The binder covers a largely helical surface of an Smr domain-containing protein from the Bacteroidota/Chlorobiota group. Acidic and hydrophobic side chains lie next to one another on this surface, and nearby loops add arginines and a tryptophan. The binder is a 118-residue nanobody that reaches the site with its three variable loops, CDR1, CDR2 and CDR3. All structures here are computed, and every effect on binding is a prediction rather than a measurement.

Target sequence: MPGPKIKDDGSMVTLDLHGLRVDDAIEVTYDTLRLAQDRGRASLKVIHGSSTSGAGRRTIKSALYRLLDRGMLVGGHVHVMKQRSYFTLSLDLTASTDPTPIRLLDVW

Starting nanobody sequence: EVQLVESGGGLVQPGGSLTLSCAASGFPVIFVSMAWYRQAPGKKRELVAAIEISGDTEYMDSVKGRFTISRDNAKNSVYLQMNSLRAEDTAVYYCARERRARDAALSWGQGTLVTVSS

Modelled complex:
């Protein structure tokens, strides 16, 4: 069963969405973001690929960018760095950090 | 805390209509797949309708053309419009959050009873 790849070094969470259905990618991105915030991570990197669709067909990139641009994934105060095949969110600092690594089974 | 609360069930005559509602809390419905299931006495719980994050919908064969699943993101709610009701639609209807990658429901409501009877 194909799934996303996730790495968590205690500061940055990296989520690789390669190969997922678009809706699965959206869901796992939301769950990973919530858990990264809950465990006090400084940033979330989301790897989505570079492809977009012009014929009404969604890609992971186009769907996530639509959510970002509409403020539906994060608020407008959150810094977003967009690149061709990934984006990075600078997450709000919390009062505490939970060092337990975020693993695939936590969000998939 | 995740909570799903169904409402709108009741007694209705064959050919009648009902709208079921599911109010969700603890997560935004726009980020998950949502579904309605039903369970008649002595039968297994079965999928009735699903709505994916994209808005794409899926229905069991026996309800196609009669039932419509929808959602309202501002109210964080999911609906099931049921038209042309039949006696075999009698069941407890459950709202569910699905994890499609695992082909499983993550959360269930308590259910709302629909009775279709003369």
């Amino acid at each position: 069963m194909p799934g996303p790849k996730i790495k968590d070094d205690g500061s940055m969470v990296t989520l690789d969405l390669h190969g997922l259905r678009v809706d699965d990618a959206i869901e796992v991105t939301y769950d990973t973001l919530r858990l990264a915030q809950d465990r006090g991570r400084a940033s979330l990197k989301v790897i989505h690929g570079s492809s977009t669709s012009g014929a009404g067909r969604r890609t992971i990139k186009s769907a996530l960018y639509r959510l970002l641009d509409r403020g539906m994934l994060v608020g407008g105060h959150v810094h977003v760095m967009k690149q061709r095949s990934y984006f990075t969110l600078s997450l709000d600092l919390t009062a505490s950090t939970d060092p337990t690594p975020i693993r695939l089974l936590d969000v998939w | 805390e995740v909570q799903l609360v169904e409402s709108g069930g009741g007694l209705v005559q064959p050919g009648g209509s009902l709208t079921l509602s599911c109010a969700a809390s603890g997560f935004p419905v726009i980020f998950v797949s949502m579904a309605w299931y039903r369970q008649a006495p002595g039968k297994k719980r079965e999928l009735v309708a699903a709505i994916e994050i994209s808005g794409d919908t899926e229905y069991m064969d026996s309800v196609k053309g009669r039932f419509t699943i929808s959602r309202d993101n501002a109210k964080n709610s999911v609906y099931l419009q049921m038209n042309s009701l039949r006696a075999e639609d009698t069941a407890v209807y459950y709202c569910a959050r699905e994890r499609r990658a695992r082909d499983a429901a993550l959360s269930w409501g308590q259910g709302t009873l629909v009775t279709v009877s003369s």

Numbering is sequential along each chain and follows no antibody scheme. Target residues are identified as such, and all others belong to the nanobody. Each design is built on and compared with the working design, the best so far, which is initially the starting sequence.

## Design 1

With p.Pro28Ala/p.Ser54Tyr, the complex is predicted to form about as readily, and the working design stays unchanged. In CDR1, Pro28 rests against target Tyr30, whereas alanine makes a backbone hydrogen bond to it. In CDR2, Tyr54 trades serine's hydrogen bonds to target Asp23 for packing against target Val22, Asp23, Ile26 and Arg58. These gains and losses may cancel.

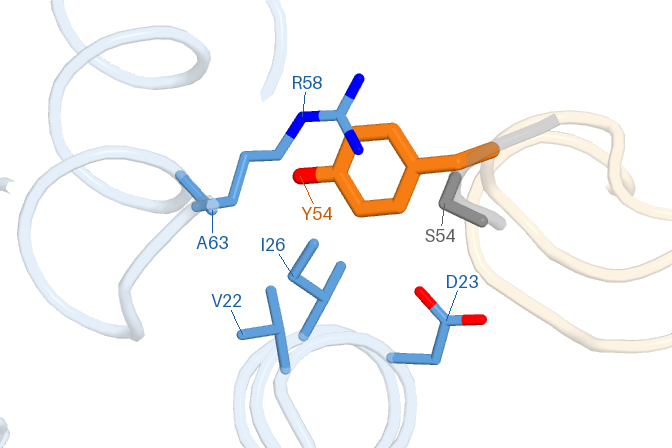
Close-up of p.Ser54Tyr with target Val22, Asp23, Ile26 and Arg58, showing the old side chain in gray, the new one in orange and target residues in blue. Each close-up shows one of several predicted models, with close polar atoms joined by dashes; only those that persist from model to model count as bonds in the text.

## Design 2

For the p.Arg102Tyr variant, predicted affinity declines. Arg102 in CDR3 lies against target Trp108 and hydrogen-bonds to its backbone. The variant cannot be placed reliably on the target, but a rigid ring may be unable to reproduce both contacts of the long, flexible arginine.

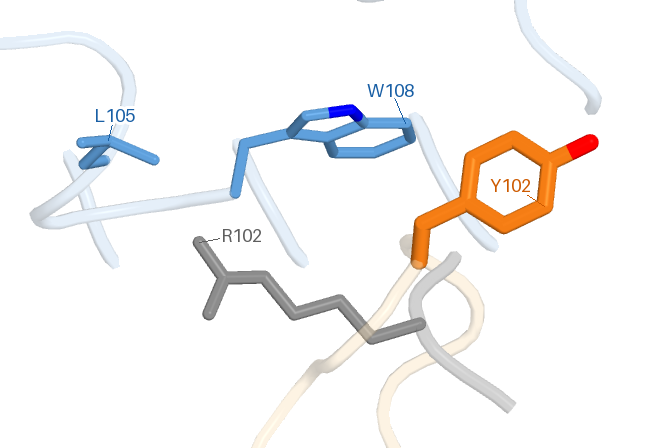
The p.Arg102Tyr mutation beside target Leu105 and Trp108.

## Design 3

The p.Ile53Lys/p.Ala101Trp variant's computed affinity decreases. Ile53 in CDR2 contacts target Asp23, Ile26 and Glu27, while Ala101 in CDR3 meets target Trp108. The variant's binding geometry is uncertain. Either the longer, charged lysine or the bulky tryptophan could disturb the fit.

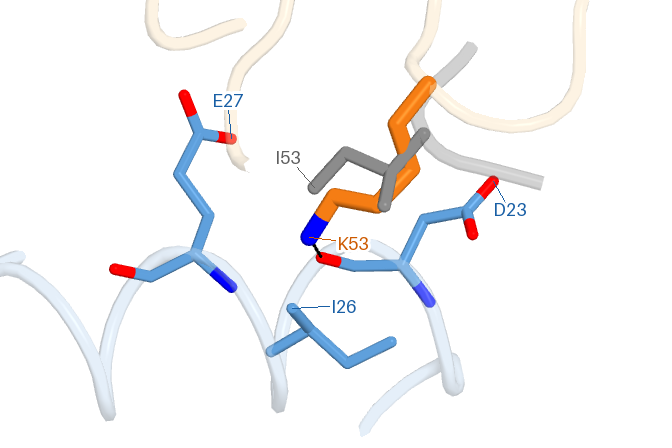
The p.Ile53Lys mutation with target Asp23, Ile26 and Glu27.

## Design 4

In the p.Arg99Asn variant, predicted recognition of the target is poorer than in the working design. Arg99 in CDR3 forms salt bridges with target Glu27 and Asp31, and engages target Trp108 through packing and a hydrogen bond to its backbone. No dependable arrangement emerges for asparagine, which is neutral and probably too short to span these partners.

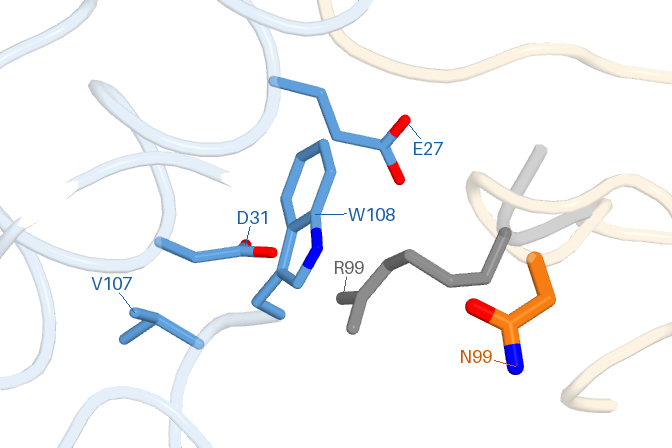
The p.Arg99Asn mutation near target Glu27, Asp31, Val107 and Trp108.

## Design 5

Once p.Glu52Lys/p.Arg102Lys is introduced, the nanobody is expected to bind more weakly. Glu52 in CDR2 pairs with target Arg21, although it also sits near the like charge of target Asp23. Lysine cannot keep that salt bridge, and at position 102 it preserves the charge but lacks arginine's flat, hydrogen-bonding tip. The new contacts are unresolved, and either mutation could be responsible.

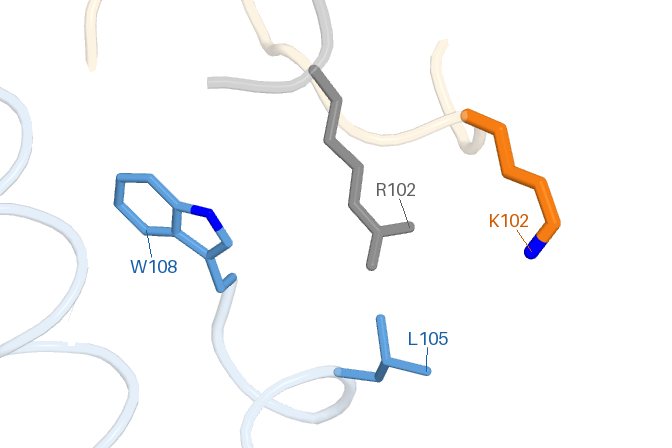
The p.Arg102Lys mutation, overlaid on the earlier design's pose, with target Leu105 and Trp108.

## Design 6

With p.Ile53Pro, the complex is predicted to form far more readily, and this becomes the working design. Proline keeps isoleucine's contacts with target Asp23 and Ile26 but gives up target Glu27. Nearby, Glu52 now packs against target Asp23, and Asp56 approaches that same acid. Arg102 exchanges packing against target Trp108 for a hydrogen bond to the backbone of target Leu105. Because proline restricts the backbone, it may hold CDR2 in a shape that suits the target helix.

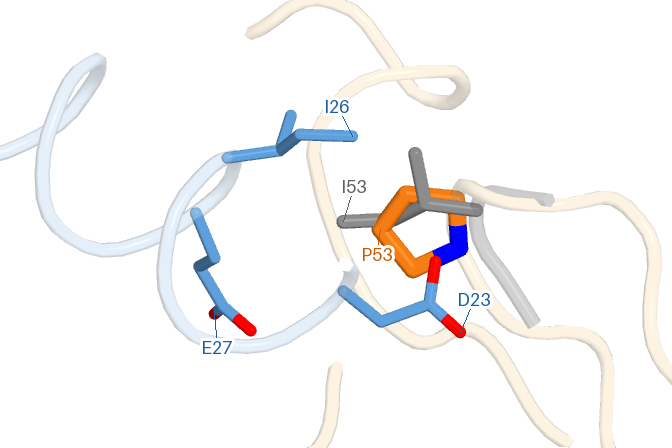
The p.Ile53Pro mutation with target Asp23, Ile26 and Glu27.

## Design 7

For the p.Arg97Gly/p.Ala101Phe variant, modeled affinity declines. Glycine removes the salt bridges from Arg97 in CDR3 to target Glu27 and Asp31. Phe101 keeps alanine's contact with target Trp108 and also reaches target Asp24 and Glu27. The nanobody shifts, gaining salt bridges through Arg100 and Arg102 while Phe31 and Val32 in CDR1 lose packing. The new contacts apparently fail to compensate.

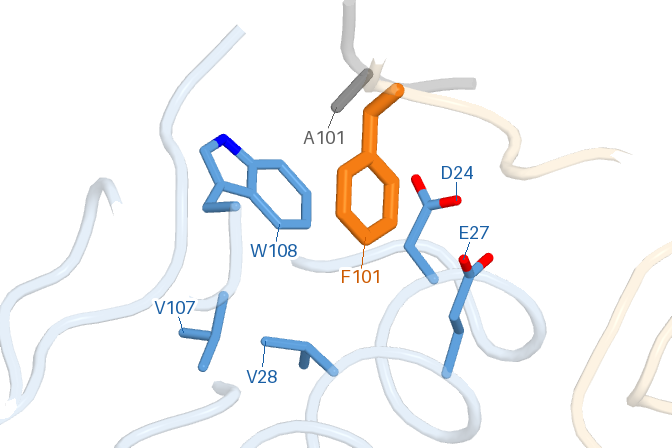
The p.Ala101Phe mutation among target Asp24, Glu27 and Trp108.

## Design 8

The p.Glu52Trp/p.Arg100Gln variant's predicted affinity decreases sharply. Trp52 loses the salt bridge to target Arg21 and only grazes target Asp23. Arg100 lies against target Arg21 despite their shared charge, whereas glutamine makes only marginal contact. The lost interactions seem to outweigh any relief of repulsion.

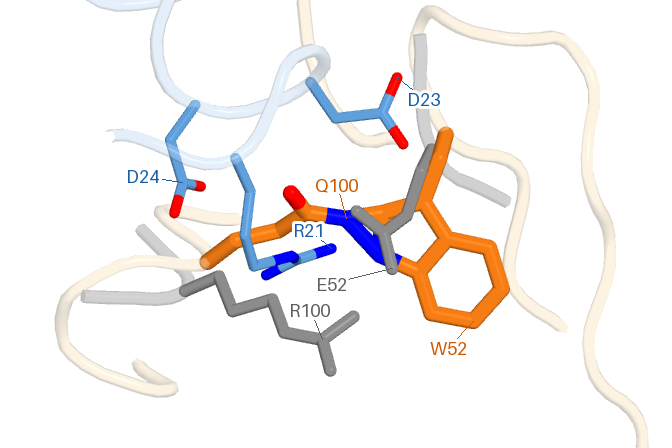
The p.Glu52Trp/p.Arg100Gln pair with target Arg21, Asp23 and Asp24.

## Design 9

In the p.Phe27Ile/p.Arg102Gly variant, computed recognition is far poorer than in the working design. Phe27 in CDR1 only brushes target Tyr30, while Arg102 hydrogen-bonds to the backbone of target Leu105 and Trp108. The variant has no well-defined placement. Glycine removes the arginine side chain and may loosen CDR3, although Ile27 could also contribute.

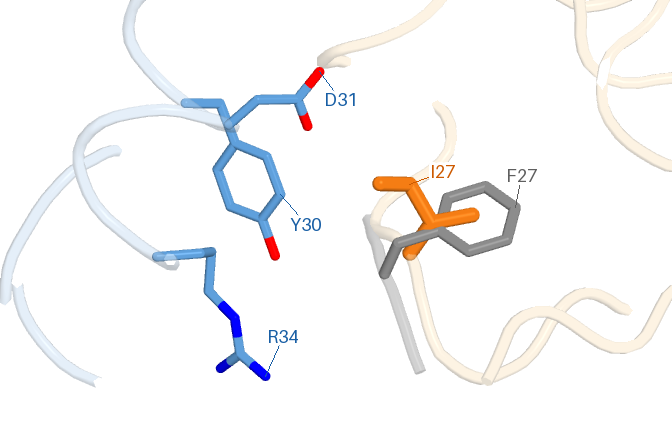
The p.Phe27Ile mutation near target Tyr30, Asp31 and Arg34.

## Design 10

Once p.Arg99Tyr is introduced, the nanobody is predicted to become a much weaker binder. Its new contacts cannot be assigned. Tyrosine could in principle lie against target Trp108 as arginine does, but it cannot form salt bridges with target Glu27 and Asp31. Together with design 4, this suggests that position 99 needs positive charge.

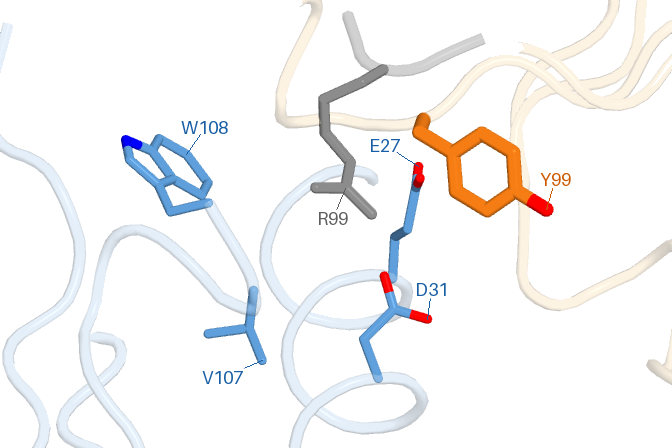
The p.Arg99Tyr mutation with target Glu27, Asp31, Val107 and Trp108.

## Design 11

With p.Ser54Arg/p.Arg97Gly, the complex is expected to form far less readily. A long arginine replaces the small serine that hydrogen-bonds to target Asp23, and glycine again removes the charge facing target Glu27 and Asp31. The modeled complex is too uncertain to distinguish crowding in CDR2 from lost attraction in CDR3.

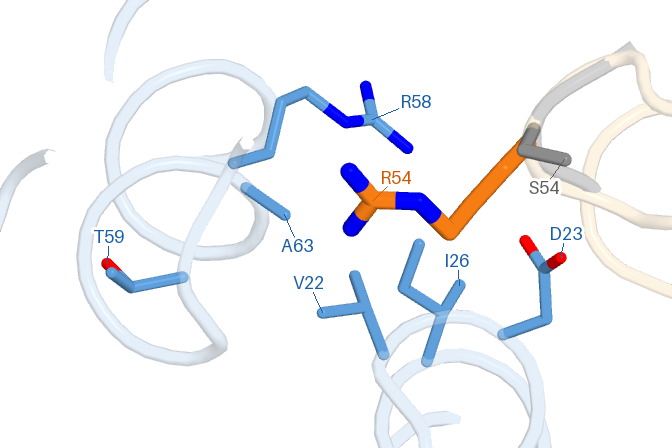
The p.Ser54Arg mutation, overlaid on the earlier design's pose, with target Val22, Asp23, Ile26 and Arg58.

## Design 12

For the p.Ile30Leu/p.Glu52Tyr variant, predicted affinity holds roughly steady, and neither mutation is kept. In CDR1, Leu30 settles against target Met72, which isoleucine scarcely reaches. Tyr52 still contacts target Asp23, without the repulsion, but loses the salt bridge to target Arg21. Ser33 gains hydrogen bonds to target Glu27, and Arg100 pairs with target Asp23. The Glu52 salt bridge thus appears replaceable when other contacts compensate.

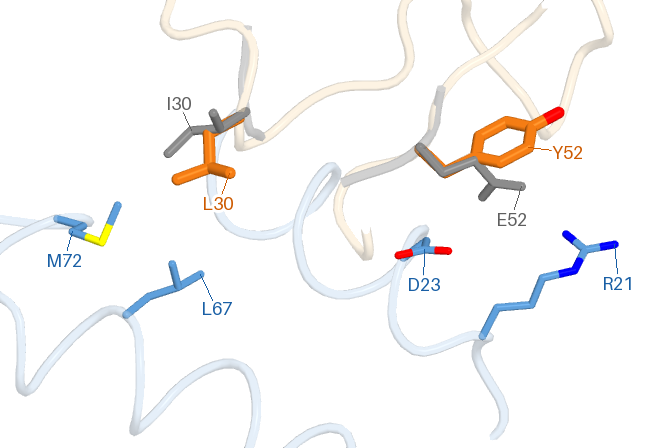
The p.Ile30Leu/p.Glu52Tyr pair with target Arg21, Asp23, Leu67 and Met72.

## Design 13

The p.Phe31Val/p.Ala104Leu variant's computed affinity increases, making it the working design. Val31 retains contact with target Ile26, Tyr30 and Leu67 but no longer reaches target Met72 or Leu73. Position 104 in CDR3 makes no persistent target contact before or after.

Elsewhere, Phe27 gains packing against target Tyr30, and Arg99 hydrogen-bonds to the backbone of target Val107. Arg102 trades its bond to target Leu105 for packing against target Trp108, and the repulsion between Arg100 and target Arg21 eases. A smaller residue 31 may let the loops seat better, but its effect is not separated from that of Leu104.

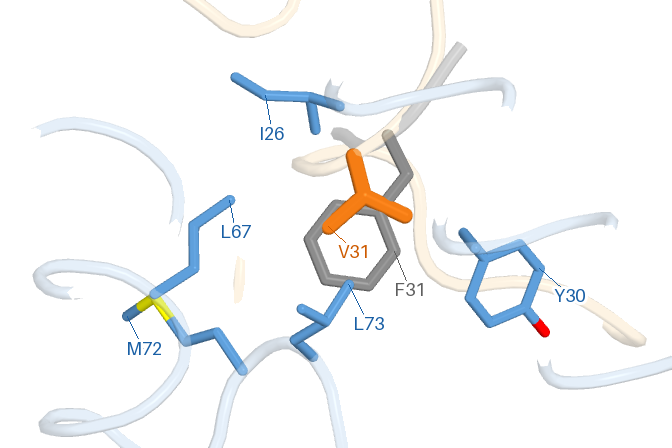
The p.Phe31Val mutation among target Ile26, Tyr30, Leu67, Met72 and Leu73.

## Design 14

In the p.Arg97Lys variant, predicted recognition is far poorer than in the working design. The salt bridge to target Asp31 dwindles to a glancing contact, and Arg99 loses its hydrogen bond to the backbone of target Trp108. Since lysine preserves the charge, arginine's reach and hydrogen-bonding geometry probably matter here.

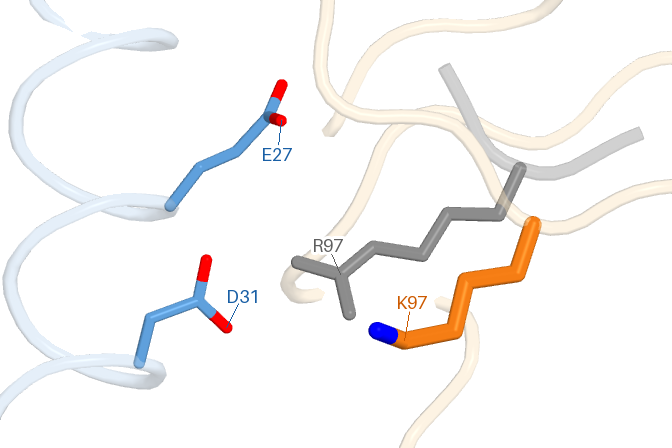
The p.Arg97Lys mutation beside target Glu27 and Asp31.

## Design 15

Once p.Arg97Leu/p.Arg99Asn is introduced, the nanobody is expected to bind much more weakly. Both arginines pair with target Asp31, and Arg99 also engages target Glu27, Val107 and Trp108. The variant yields no trustworthy geometry, but two neutral replacements would plausibly leave the target acids without partners.

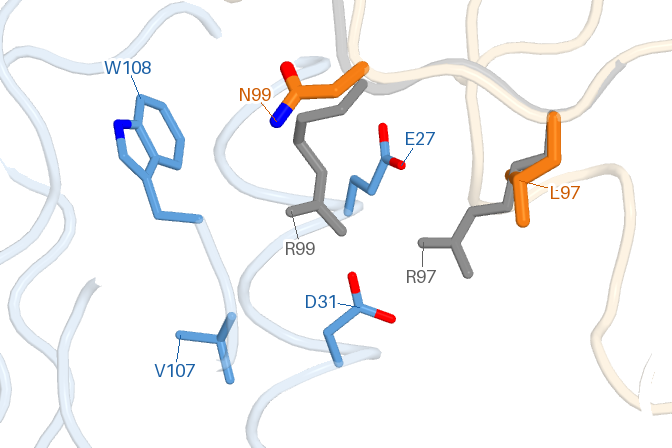
The p.Arg97Leu/p.Arg99Asn pair, overlaid on the earlier design's pose, with target Glu27, Asp31, Val107 and Trp108.

## Design 16

With p.Phe27Met/p.Val32Leu, the complex is predicted to form far less readily. Met27 keeps the contact with target Tyr30 and adds target Asp31, while Leu32, like valine, meets target Glu27. The losses appear in CDR2, where Glu52 no longer packs against target Asp23, nor Pro53 against target Ile26. The CDR1 mutations may displace the neighboring loop, though the contacts do not fully explain so large an effect.

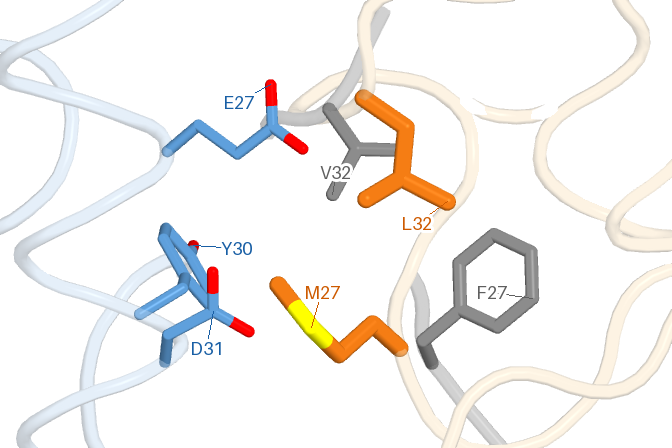
The p.Phe27Met/p.Val32Leu pair near target Glu27, Tyr30 and Asp31.

## Design 17

For the p.Val31Leu/p.Asp56Ser variant, modeled affinity improves, and both mutations enter the working design. Leu31 contacts target Ile26, Tyr30 and Leu67, as valine does, and may fill this hydrophobic patch more fully. In CDR2, Ser56 makes no lasting target contact but removes a negative charge near target Asp23. Better packing, reduced repulsion or both could account for the result.

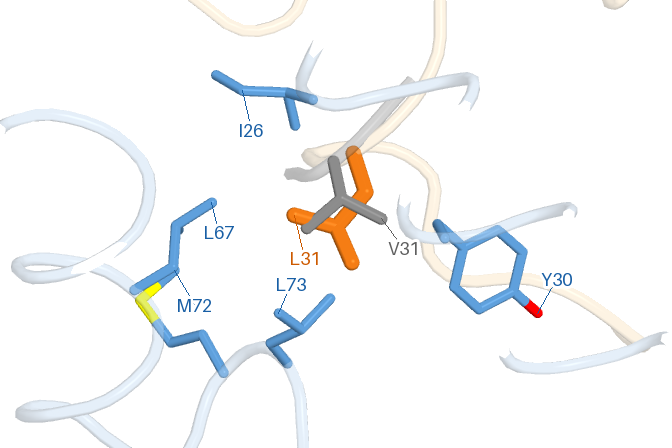
The p.Val31Leu mutation among target Ile26, Tyr30 and Leu67.

## Design 18

The p.Pro53Asn/p.Arg97Tyr variant's predicted affinity decreases greatly. The mutations remove the proline ring that rests against target Asp23 and Ile26, along with the charge that pairs with target Glu27 and Asp31. How the variant sits on the target is unclear, and either loss could contribute.

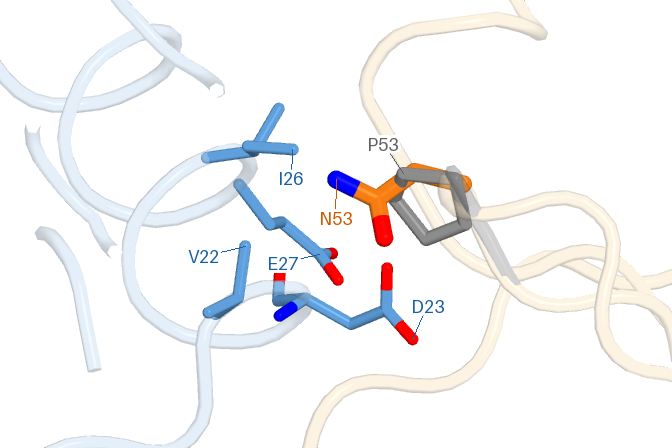
The p.Pro53Asn mutation, overlaid on the earlier design's pose, with target Val22, Asp23, Ile26 and Glu27.

## Design 19

In the p.Ser54Gly variant, computed recognition is about equal to that of the working design, so serine stays. Glycine loses the side-chain hydrogen bond to target Asp23 but keeps the backbone one. As design 1 also suggests, the serine hydroxyl seems dispensable.

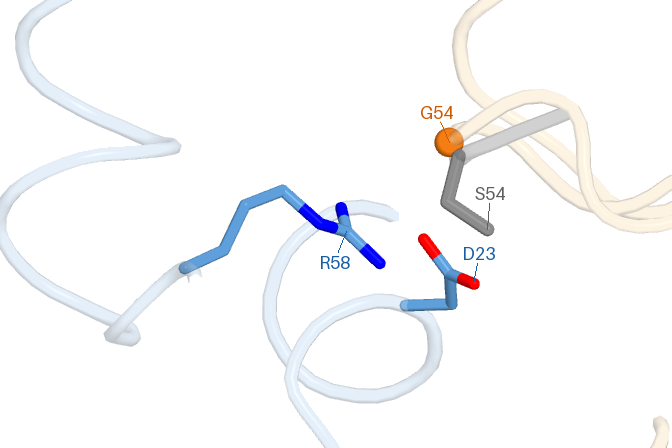
The p.Ser54Gly mutation beside target Asp23 and Arg58.

## Best design

Design 17 is the best overall. It carries p.Phe31Leu/p.Ile53Pro/p.Asp56Ser/p.Ala104Leu relative to the starting nanobody and is predicted to bind far better, with a confidently modeled interface.

Final nanobody sequence: EVQLVESGGGLVQPGGSLTLSCAASGFPVILVSMAWYRQAPGKKRELVAAIEPSGSTEYMDSVKGRFTISRDNAKNSVYLQMNSLRAEDTAVYYCARERRARDLALSWGQGTLVTVSS

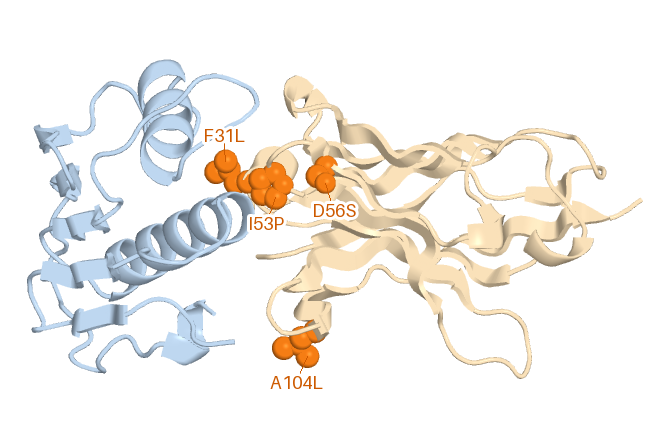
The whole final complex, with the target in pale blue, the nanobody in pale orange and side chains that differ from the start as orange spheres.

## What the target wants from a binder

The predictions favor arginines at CDR3 positions 97 and 99, facing target Glu27 and Asp31, and another at 102 against target Trp108. Every design that replaces one of them has lower predicted affinity, even with lysine. In CDR2 they favor proline at 53, the only individually isolated improvement. In CDR1 they favor a medium-sized aliphatic residue at 31 against target Ile26, Tyr30 and Leu67, although the credit is shared with Leu104 and with a neutral residue 56 near target Asp23.

Positions 28, 30, 52 and 54 tolerate some substitutions, particularly when other contacts compensate. The predictions argue most strongly against losing the three arginines. On the less certain evidence of paired mutations, they also discourage a bulky aromatic residue at 101, replacing Phe27 and Val32 together, and giving up the contacts of both Glu52 and Arg100.